The binder covers a surface of a bacterial Rap1a/Tai family immunity protein formed by two helical stretches and their adjoining loops. One part runs from target Lys64 and Asn65 past Met68, Ile69 and Ser71 into the loop from Val72 to Val76. The other includes the charged Lys104, Glu107 and Asp108 and the nonpolar Leu111, Leu112 and Leu115.

Target sequence: MATSIFRAITKIFLMAITGSAVADGNKLLDQCQTAVQIMDGQNNFNNIEAVKLGQCLGFAAGVKNTLMIMSVPSPVKICWPEEGVSNGQAARILHKYLKDNPQKLHEDETLLAMLSMSEAFACN

The binder is a nanobody of 119 residues, numbered sequentially rather than by an antibody scheme.

Starting sequence: QVQLVESGGGLVQAGGTLKLSCAASGSISSFFYMAWYRQAPGKQRELVASILGSGRIDYADSVKGRFTISKDNAENTLYLRMNSLKPEDTAVYYCKAARLSSNRISEYWGQGTQVTVSS

Co-folded model of the target and the binder:
């Protein structure tokens, strides 16, 4: 009786610890399923579906274009803080960089985003 | 298509200076990457210096402090100023440029200019 209850409590505790939220493919699959349906001719979509379209296309373009730029020998070096960088912080860094550098806005957008992070988190 | 034409090579004694130019037939402001490469006889082509975007620069260890890469967007020209030249710098020097357009990378090479450093 007591041993079985202890093992059940231990299993629940371990599952709760291992159930930490992680960024995985499930949300991205849902976003991109919606995006593909719209691109394939779905004419009616709500604001939530429009957001999913933007999220999927933005993510795919960002990854694809970063990999293309990285195909050349590149000196872009970033020293990420150990506490991490939230998406909101990254967006604010990018916005400030673009606003402060209007003379650079003709350059490739993915390169500008990469340089914004490199300048904000410069390596010594 | 963009064409790249190198000039400024030649014969120079060790310790001398040369300035290479790479003239582009179109605007260089659209390239995310411009670079100088070199190839010595019997060796693989190697990166010498690069500019990423609007001025993020990198050099090969063998040329740091001696060579300076720069570009002039108004003249559509990439430069390599080479100081304190050594016989080991003898090579054909090539200009490279890359841009991202139509969801693909496009790379362009010049035909090269010979640099010969005599001891």
């Amino acid at each position: 009786m007591a041993t079985s209850i202890f093992r059940a409590i231990t299993k629940i505790f371990l599952m709760a610890i291992t159930g930490s939220a992680v960024a995985d493919g499930n949300k991205l699959l849902d976003q991109c399923q919606t995006a593909v349906q719209i691109m394939d001719g779905q004419n009616n979509f709500n604001n939530i579906e429009a957001v999913k379209l933007g999220q999927c296309l933005g993510f795919a373009a960002g990854v694809k274009n970063t990999l293309m730029i990285m195909s050349v020998p590149s000196p872009v070096k970033i020293c990420w803080p150990e506490e991490g960088v939230s998406n909101g912080q990254a967006a604010r860094i990018l916005h400030k960089y673009l606003k402060d550098n209007p003379q650079k806005l003709h350059e490739d957008e993915t390169l500008l985003a990469m340089l914004s992070m490199s300048e904000a988190f410069a390596c010594n | 298509q963009v064409q790249l034409v190198e000039s400024g090579g030649g014969l120079v004694q060790a310790g001398g200076t040369l300035k290479l130019s790479c003239a582009a037939s179109g605007s260089i402001s659209s390239f995310f990457y411009m670079a100088w490469y070199r190839q010595a006889p019997g060796k693989q082509r190697e990166l010498v210096a690069s500019i990423l975007g609007s001025g993020r620069i990198d050099y090969a260890d063998s040329v740091k402090g001696r060579f300076t890469i720069s570009k002039d967007n108004a003249e559509n020209t990439l430069y390599l100023r080479m100081n304190s030249l050594k016989p080991e710098d003898t090579a054909v020097y090539y200009c490279k440029a890359a841009r991202l357009s139509s969801n693909r990378i496009s790379e362009y090479w010049g035909q090269g200019t010979q640099v010969t450093v005599s001891s």

All structures and effects on binding described here come from computational prediction, and none from laboratory measurement. Each step mutates the best design so far, called the parent, and only an improvement replaces it. The starting design has no reliably predicted position on the target.

## Step 1: positions 52 and 53

The p.Leu52Arg/p.Gly53Glu form of the binder is predicted to grip the target less tightly. It adds two charged side chains to CDR2, the second binding loop. Neither it nor the parent docks convincingly, so contacts cannot explain the decline.

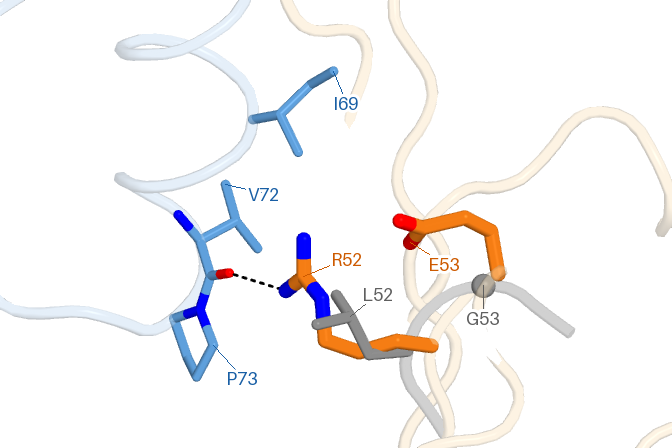
Mutations p.Leu52Arg/p.Gly53Glu near target Ile69, Val72 and Pro73, with the old binder laid onto the new pose, old side chains gray, new ones orange and target residues blue. These views use one predicted model apiece and draw its polar contacts as dashes; the text follows the consensus of the predictions, so the two can differ.

## Step 2: positions 54 and 100

The change p.Ser54Thr/p.Leu100Gly is computed to destabilize binding. It adds a methyl group in CDR2 and removes a nonpolar side chain from CDR3. Placement remains uncertain, leaving the cause open, and the starting design stays the parent.

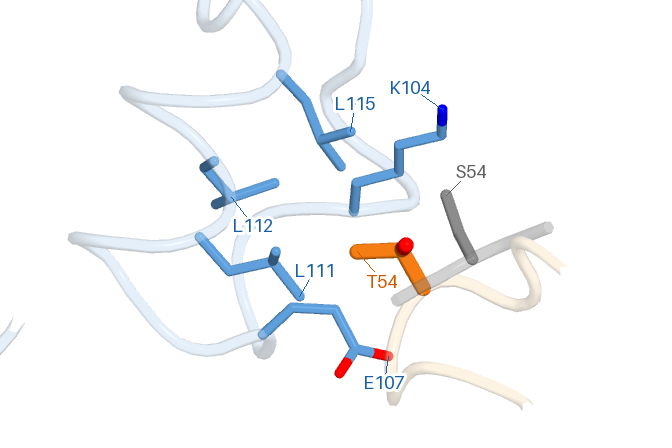
Mutation p.Ser54Thr with target Lys104, Glu107 and Leu111.

## Step 3: positions 52 and 56

The pair p.Leu52Val/p.Arg56Ile improves predicted binding and is carried forward. The binder now takes a defined position: its Val52 rests against target Pro75 and Leu111, and its Ile56 against target Pro75 and Leu115. This nonpolar patch plausibly suits isoleucine better than charged arginine, although the two mutations cannot be credited separately.

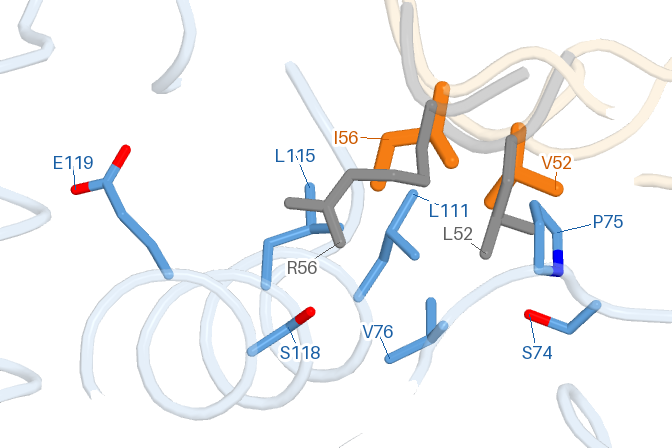
Mutations p.Leu52Val/p.Arg56Ile with target Pro75, Leu111 and Leu115.

## Step 4: positions 55 and 100

In silico, p.Gly55Leu/p.Leu100Lys should leave affinity about the same, and the parent stands. Binder Leu55 reaches target Lys104, Glu107, Leu111 and Leu115, where glycine has no lasting contact. Binder Lys100 keeps leucine's contacts with target Asn65 and Met68, adding a hydrogen bond to Asn65, packing against Ile69 and a salt bridge to Asp108. However, binder Val52 loses target Pro75, which may offset part of the gain.

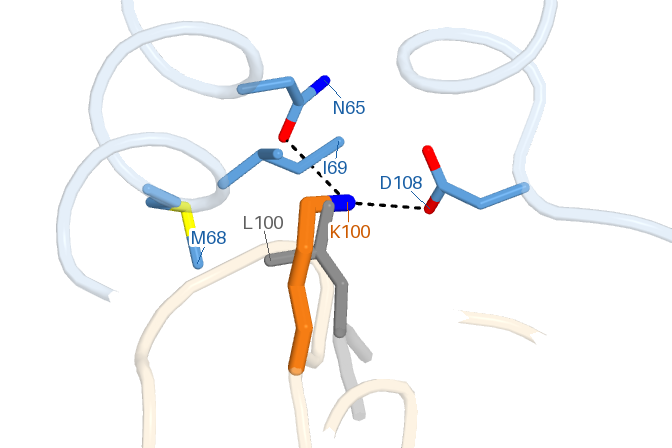
Mutation p.Leu100Lys with target Asn65, Met68, Ile69 and Asp108.

## Step 5: positions 33 and 100

The p.Tyr33Ile/p.Leu100Ile binder is expected to hold the target less tightly. In the parent, Tyr33 of CDR1 lies against target Val72 and Pro73, while binder Leu100 meets target Asn65 and Met68. The variant has no dependable pose. Both replacements are nonpolar, suggesting that shape matters as well as hydrophobicity.

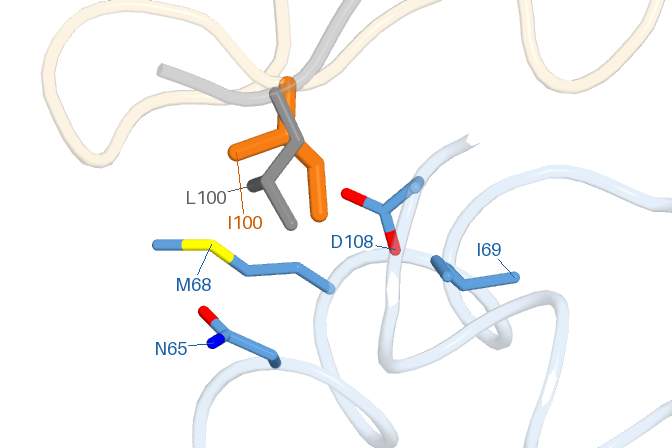
Mutation p.Leu100Ile beside target Asn65, Met68 and Ile69.

## Step 6: positions 33 and 54

For p.Tyr33Met/p.Ser54Arg, the predicted effect is strongly destabilizing. The parent's Ser54 hydrogen bonds to target Glu107 through both backbone and side chain, whereas the variant cannot be placed reliably. Arginine complements glutamate in charge but may be too long for this geometry. Losing the binder's Tyr33 ring could also be responsible.

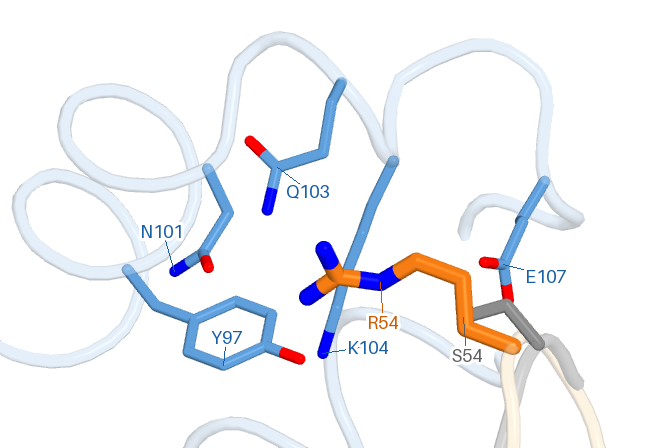
Mutation p.Ser54Arg, laid onto the earlier design's pose, near target Gln103, Lys104 and Glu107.

## Step 7: positions 100 and 103

The pair p.Leu100Ser/p.Asn103Val greatly weakens modelled binding, and no clear pose remains. The parent's Leu100 sits against target Asn65 and Met68, while its Asn103 only grazes target Lys64 and Met68. Serine is probably too short to replace that leucine packing, though valine may contribute to the loss.

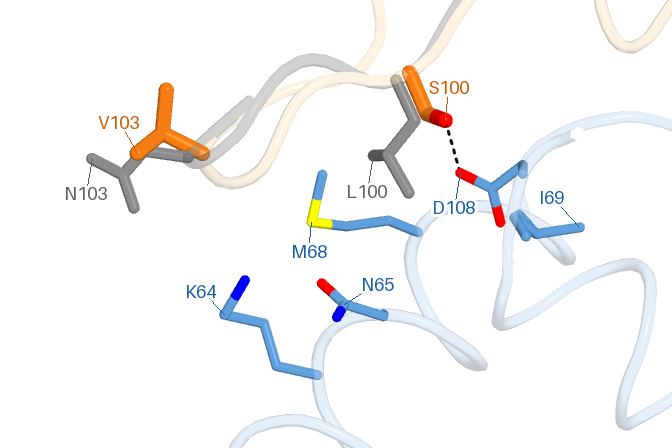
Mutations p.Leu100Ser/p.Asn103Val with target Lys64, Asn65 and Met68.

## Step 8: positions 53 and 58

By computation, p.Gly53Ser/p.Asp58Arg should lower affinity. Binder Ser53, like glycine, only brushes target Glu107 and Leu111. Binder Arg58 trades aspartate's packing against target Pro75 for glancing contact with Ser74, Val76 and Lys77.

Elsewhere, binder Phe32 gains target Leu111, and binder Leu100 exchanges target Asn65 for Asp108. Binder Ser54 loses a hydrogen bond to target Glu107, and binder Ile56 leaves target Pro75. These losses in CDR2 may outweigh the gains.

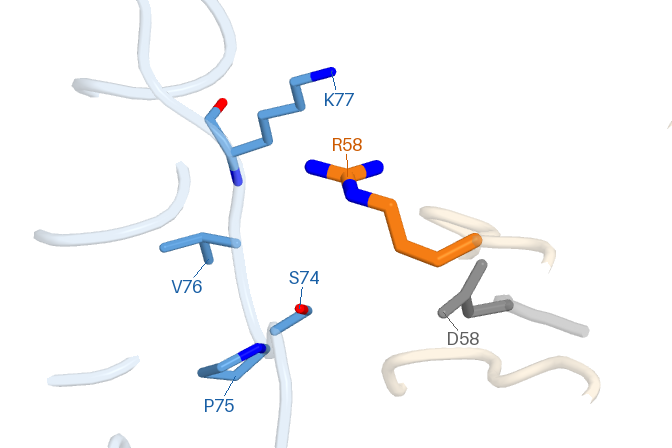
Mutation p.Asp58Arg with target Ser74, Pro75, Val76 and Lys77.

## Step 9: positions 52 and 56

With p.Val52Leu/p.Ile56Ser, the binder's predicted grip loosens. The parent's packing against target Pro75, Leu111 and Leu115 gives way to an uncertain pose. Serine offers little to a nonpolar patch, and binder position 52 reverts to its starting residue, so either mutation could account for the result.

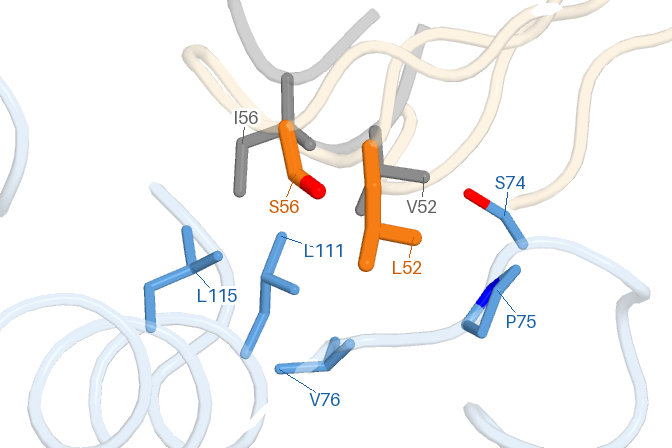
Mutations p.Val52Leu/p.Ile56Ser beside target Pro75, Leu111 and Leu115.

## Step 10: positions 100 and 105

The change p.Leu100Lys/p.Ile105Tyr is predicted to stabilize binding and gives the new parent. Binder Lys100 again adds a hydrogen bond to target Asn65 and a salt bridge to Asp108, while lying along Met68 and Ile69. Lysine suits this mixed surface because it carries a charge at the end of a nonpolar stem.

Binder Tyr105 settles against target Met68 and Ser71, which isoleucine scarcely reaches, although binder Tyr33 loses target Pro73. Since the same lysine is part of a neutral pair in step 4, the tyrosine may matter, but neither is tested alone.

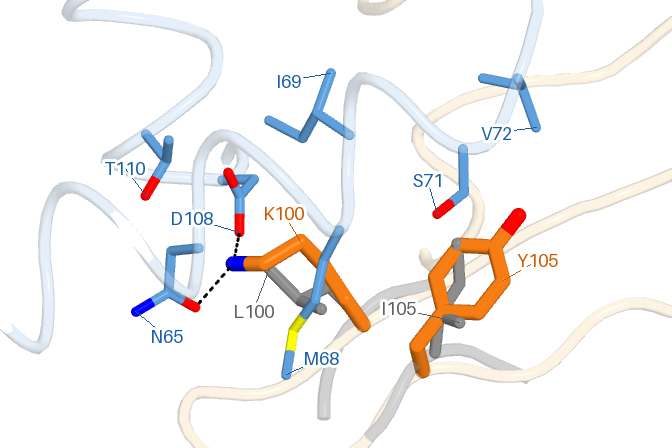
Mutations p.Leu100Lys/p.Ile105Tyr with target Asn65, Met68, Ser71 and Asp108.

## Step 11: positions 32 and 56

The pair p.Phe32Lys/p.Ile56Tyr sharply weakens predicted binding and leaves the placement unresolved. The parent's Phe32 covers target Ile69 and Val72, and its Ile56 covers target Pro75 and Leu115. A charge at the first nonpolar site and extra bulk at the second are both plausible liabilities.

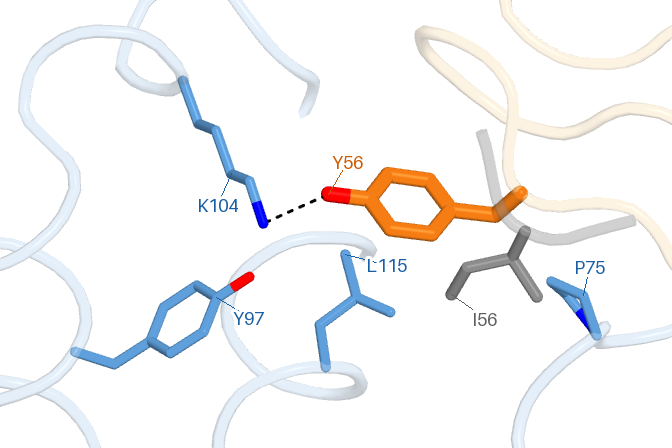
Mutation p.Ile56Tyr with target Pro75, Tyr97, Lys104 and Leu115.

## Step 12: positions 32 and 54

In silico, p.Phe32Trp/p.Ser54Tyr should lower affinity greatly, and no credible pose emerges. Tryptophan may be too large where binder Phe32 meets target Ile69 and Val72. Tyrosine retains a hydroxyl, but probably holds it too far out to reproduce the bonding of binder Ser54 to target Glu107.

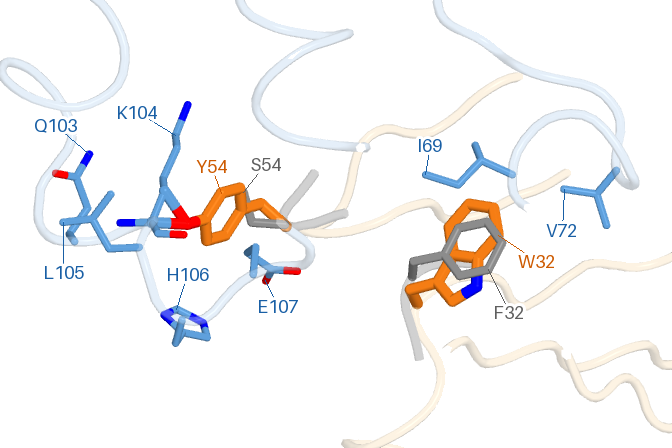
Mutations p.Phe32Trp/p.Ser54Tyr with target Ile69, Val72 and Glu107.

## Step 13: positions 100 and 105

The p.Lys100Gly/p.Tyr105Phe form is modelled to grip far less tightly, without a settled position. Glycine removes the side chain that bonds to target Asn65 and Asp108, and may make CDR3 more flexible. Phenylalanine preserves the ring that meets target Met68 and Ser71, so losing lysine seems the likelier cause, though the missing hydroxyl may also count.

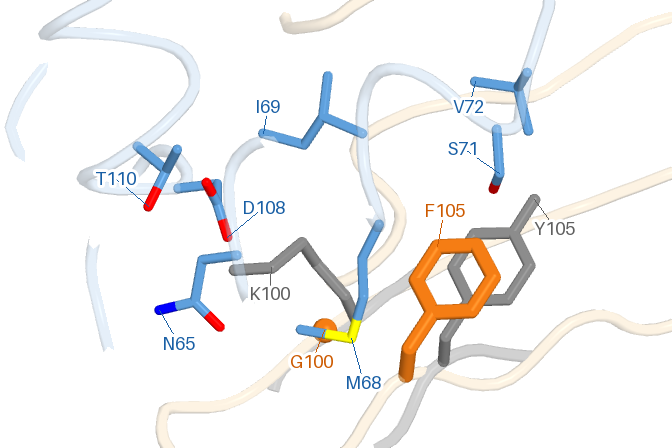
Mutations p.Lys100Gly/p.Tyr105Phe beside target Asn65, Met68, Ser71 and Asp108.

## Step 14: positions 53 and 103

The computed verdict on p.Gly53Arg/p.Asn103Ala is strongly destabilizing, and the pose becomes unreliable. The parent's Gly53 only skims target Glu107 and Leu111, as its Asn103 does target Lys64 and Met68. Such light contacts do not explain the loss. Glycine may provide clearance or a backbone shape that CDR2 needs.

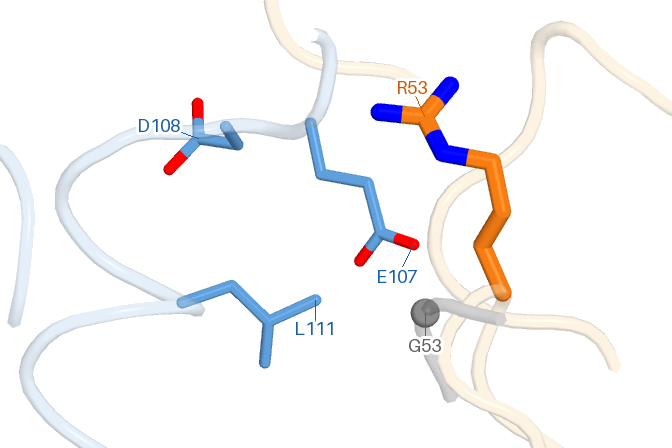
Mutation p.Gly53Arg with target Glu107, Asp108 and Leu111.

## Step 15: positions 33 and 53

The pair p.Tyr33Val/p.Gly53Gln severely weakens expected binding, and the variant fails to dock consistently. It removes the ring lying against target Val72 and adds bulk near target Glu107 and Leu111. This fits a preference for an aromatic residue at binder position 33, glycine at 53, or both.

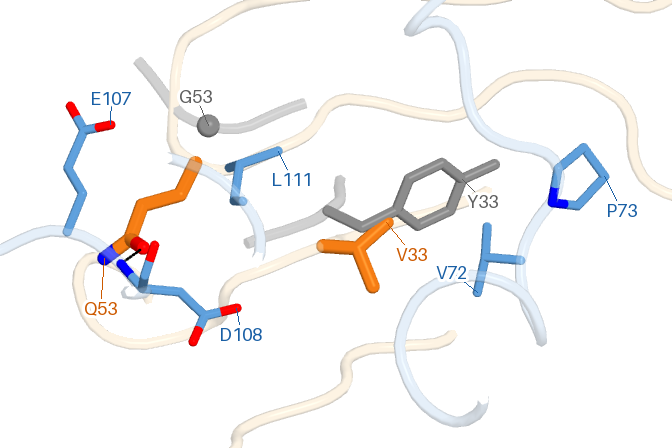
Mutations p.Tyr33Val/p.Gly53Gln with target Val72, Pro73, Glu107 and Leu111.

## Step 16: positions 33 and 52

By prediction, p.Tyr33Phe/p.Val52Ile should hardly alter affinity, so the parent is retained. Binder Phe33 keeps target Val72 and adds Pro73, suggesting that the ring matters more than the hydroxyl. Binder Ile52 keeps target Leu111 and exchanges Pro75 for Ser74. Both mutations broadly preserve the original chemistry.

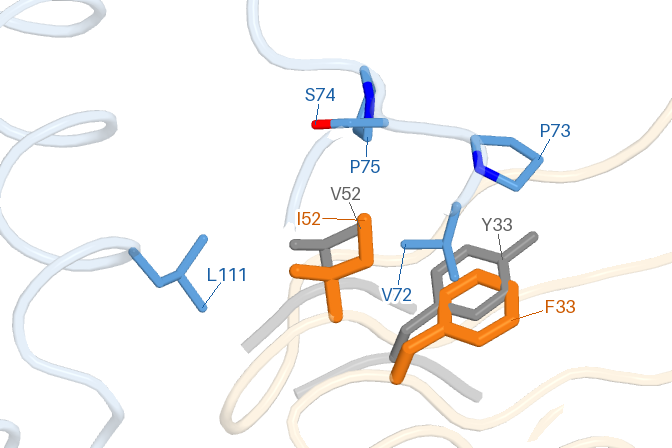
Mutations p.Tyr33Phe/p.Val52Ile with target Val72, Pro73, Ser74, Pro75 and Leu111.

## Step 17: positions 56 and 105

The p.Ile56Tyr/p.Tyr105Thr binder is predicted to hold the target less firmly. Its Tyr56 keeps target Pro75 and Leu115, adds Val76 and hydrogen bonds to the Lys77 backbone. However, binder Thr105 retains target Met68 without Ser71, and the binder's framework residue Leu47 loses target Pro73. The added contacts apparently fail to compensate.

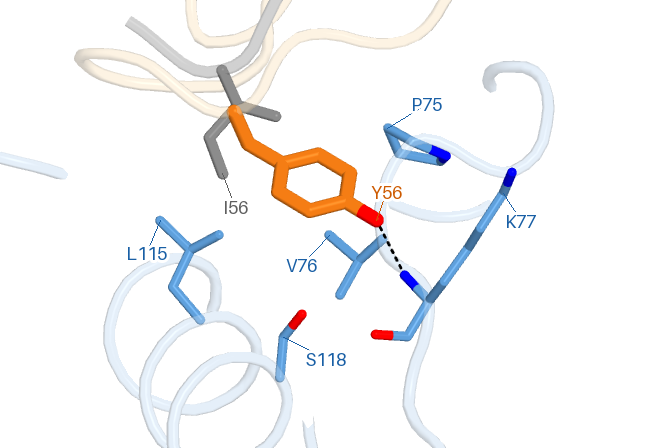
Mutation p.Ile56Tyr beside target Pro75, Val76, Lys77 and Leu115.

## Step 18: positions 52 and 55

The change p.Val52Tyr/p.Gly55Leu is computed to stabilize binding and is kept. Binder Tyr52 preserves valine's packing against target Pro75 and Leu111 and adds a hydrogen bond to the Pro73 backbone. Binder Leu55 spans target Lys104, Glu107, Leu111, Leu112 and Leu115, where glycine makes no steady contact. Binder Tyr33 regains target Pro73, while binder Lys100 loses packing against target Asn65 and Asp108 but keeps its polar bonds to both.

Unlike in step 4, binder Leu55 arrives without position 52 losing target Pro75. This may help explain the different outcome, although the parents also differ.

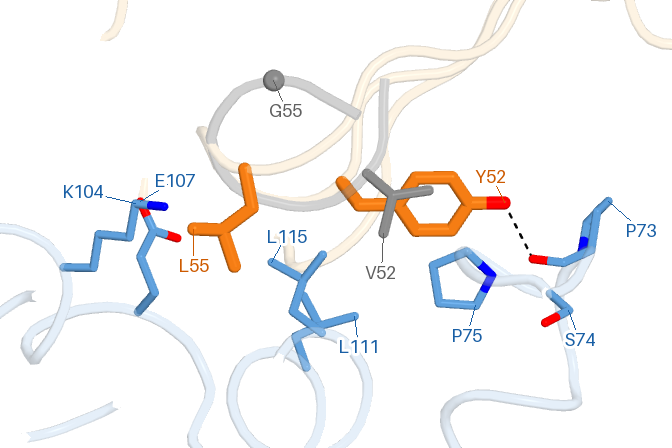
Mutations p.Val52Tyr/p.Gly55Leu with target Pro73, Pro75, Lys104, Leu111 and Leu115.

## The resulting design

The best design comes from step 18 and carries p.Leu52Tyr/p.Gly55Leu/p.Arg56Ile/p.Leu100Lys/p.Ile105Tyr relative to the start. Its predicted binding is far better than the starting design's, with moderate confidence in the modelled interface.

Final sequence: QVQLVESGGGLVQAGGTLKLSCAASGSISSFFYMAWYRQAPGKQRELVASIYGSLIIDYADSVKGRFTISKDNAENTLYLRMNSLKPEDTAVYYCKAARKSSNRYSEYWGQGTQVTVSS

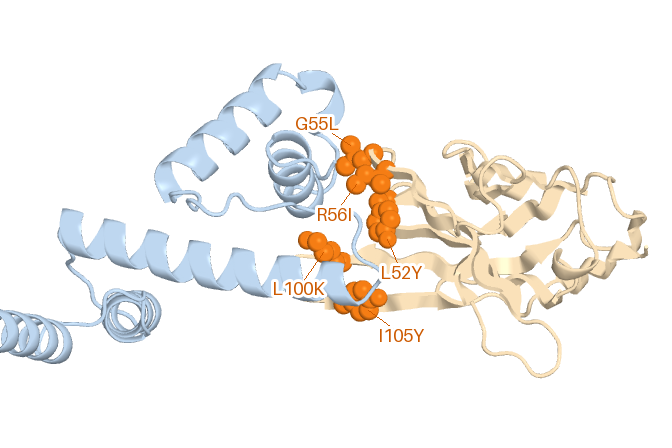
The whole final complex, with the target pale blue, the binder pale orange and side chains that differ from the start as orange spheres.

## What the predictions favor

Because every step pairs two mutations, preferences at single positions are inferences. In CDR2, the predictions favor covering the target's Pro75, Leu111 and Leu115 patch with binder Tyr52, Leu55 and Ile56: a ring that can also hydrogen bond, and two aliphatic side chains. Between them, they favor glycine at 53 and a small hydrogen bond donor, serine, at 54 facing target Glu107.

Along the target stretch from Lys64 to Pro73, they favor aromatic binder residues: phenylalanine at 32, tyrosine or phenylalanine at 33, and tyrosine at 105. Binder Lys100 links target Asn65 and Asp108. Further support comes from binder Leu47 against target Pro73 and a backbone hydrogen bond from binder Ser102 to target Lys64.

The predictions disfavor variants that enlarge binder positions 53 or 54, remove the ring at 33, or place lysine or tryptophan at 32. The same holds for glycine, serine or isoleucine at 100, and arginine, serine or tyrosine at 56. New contacts appear most useful when the existing packing around target Pro75 and the hydrogen bonds to target Glu107 survive.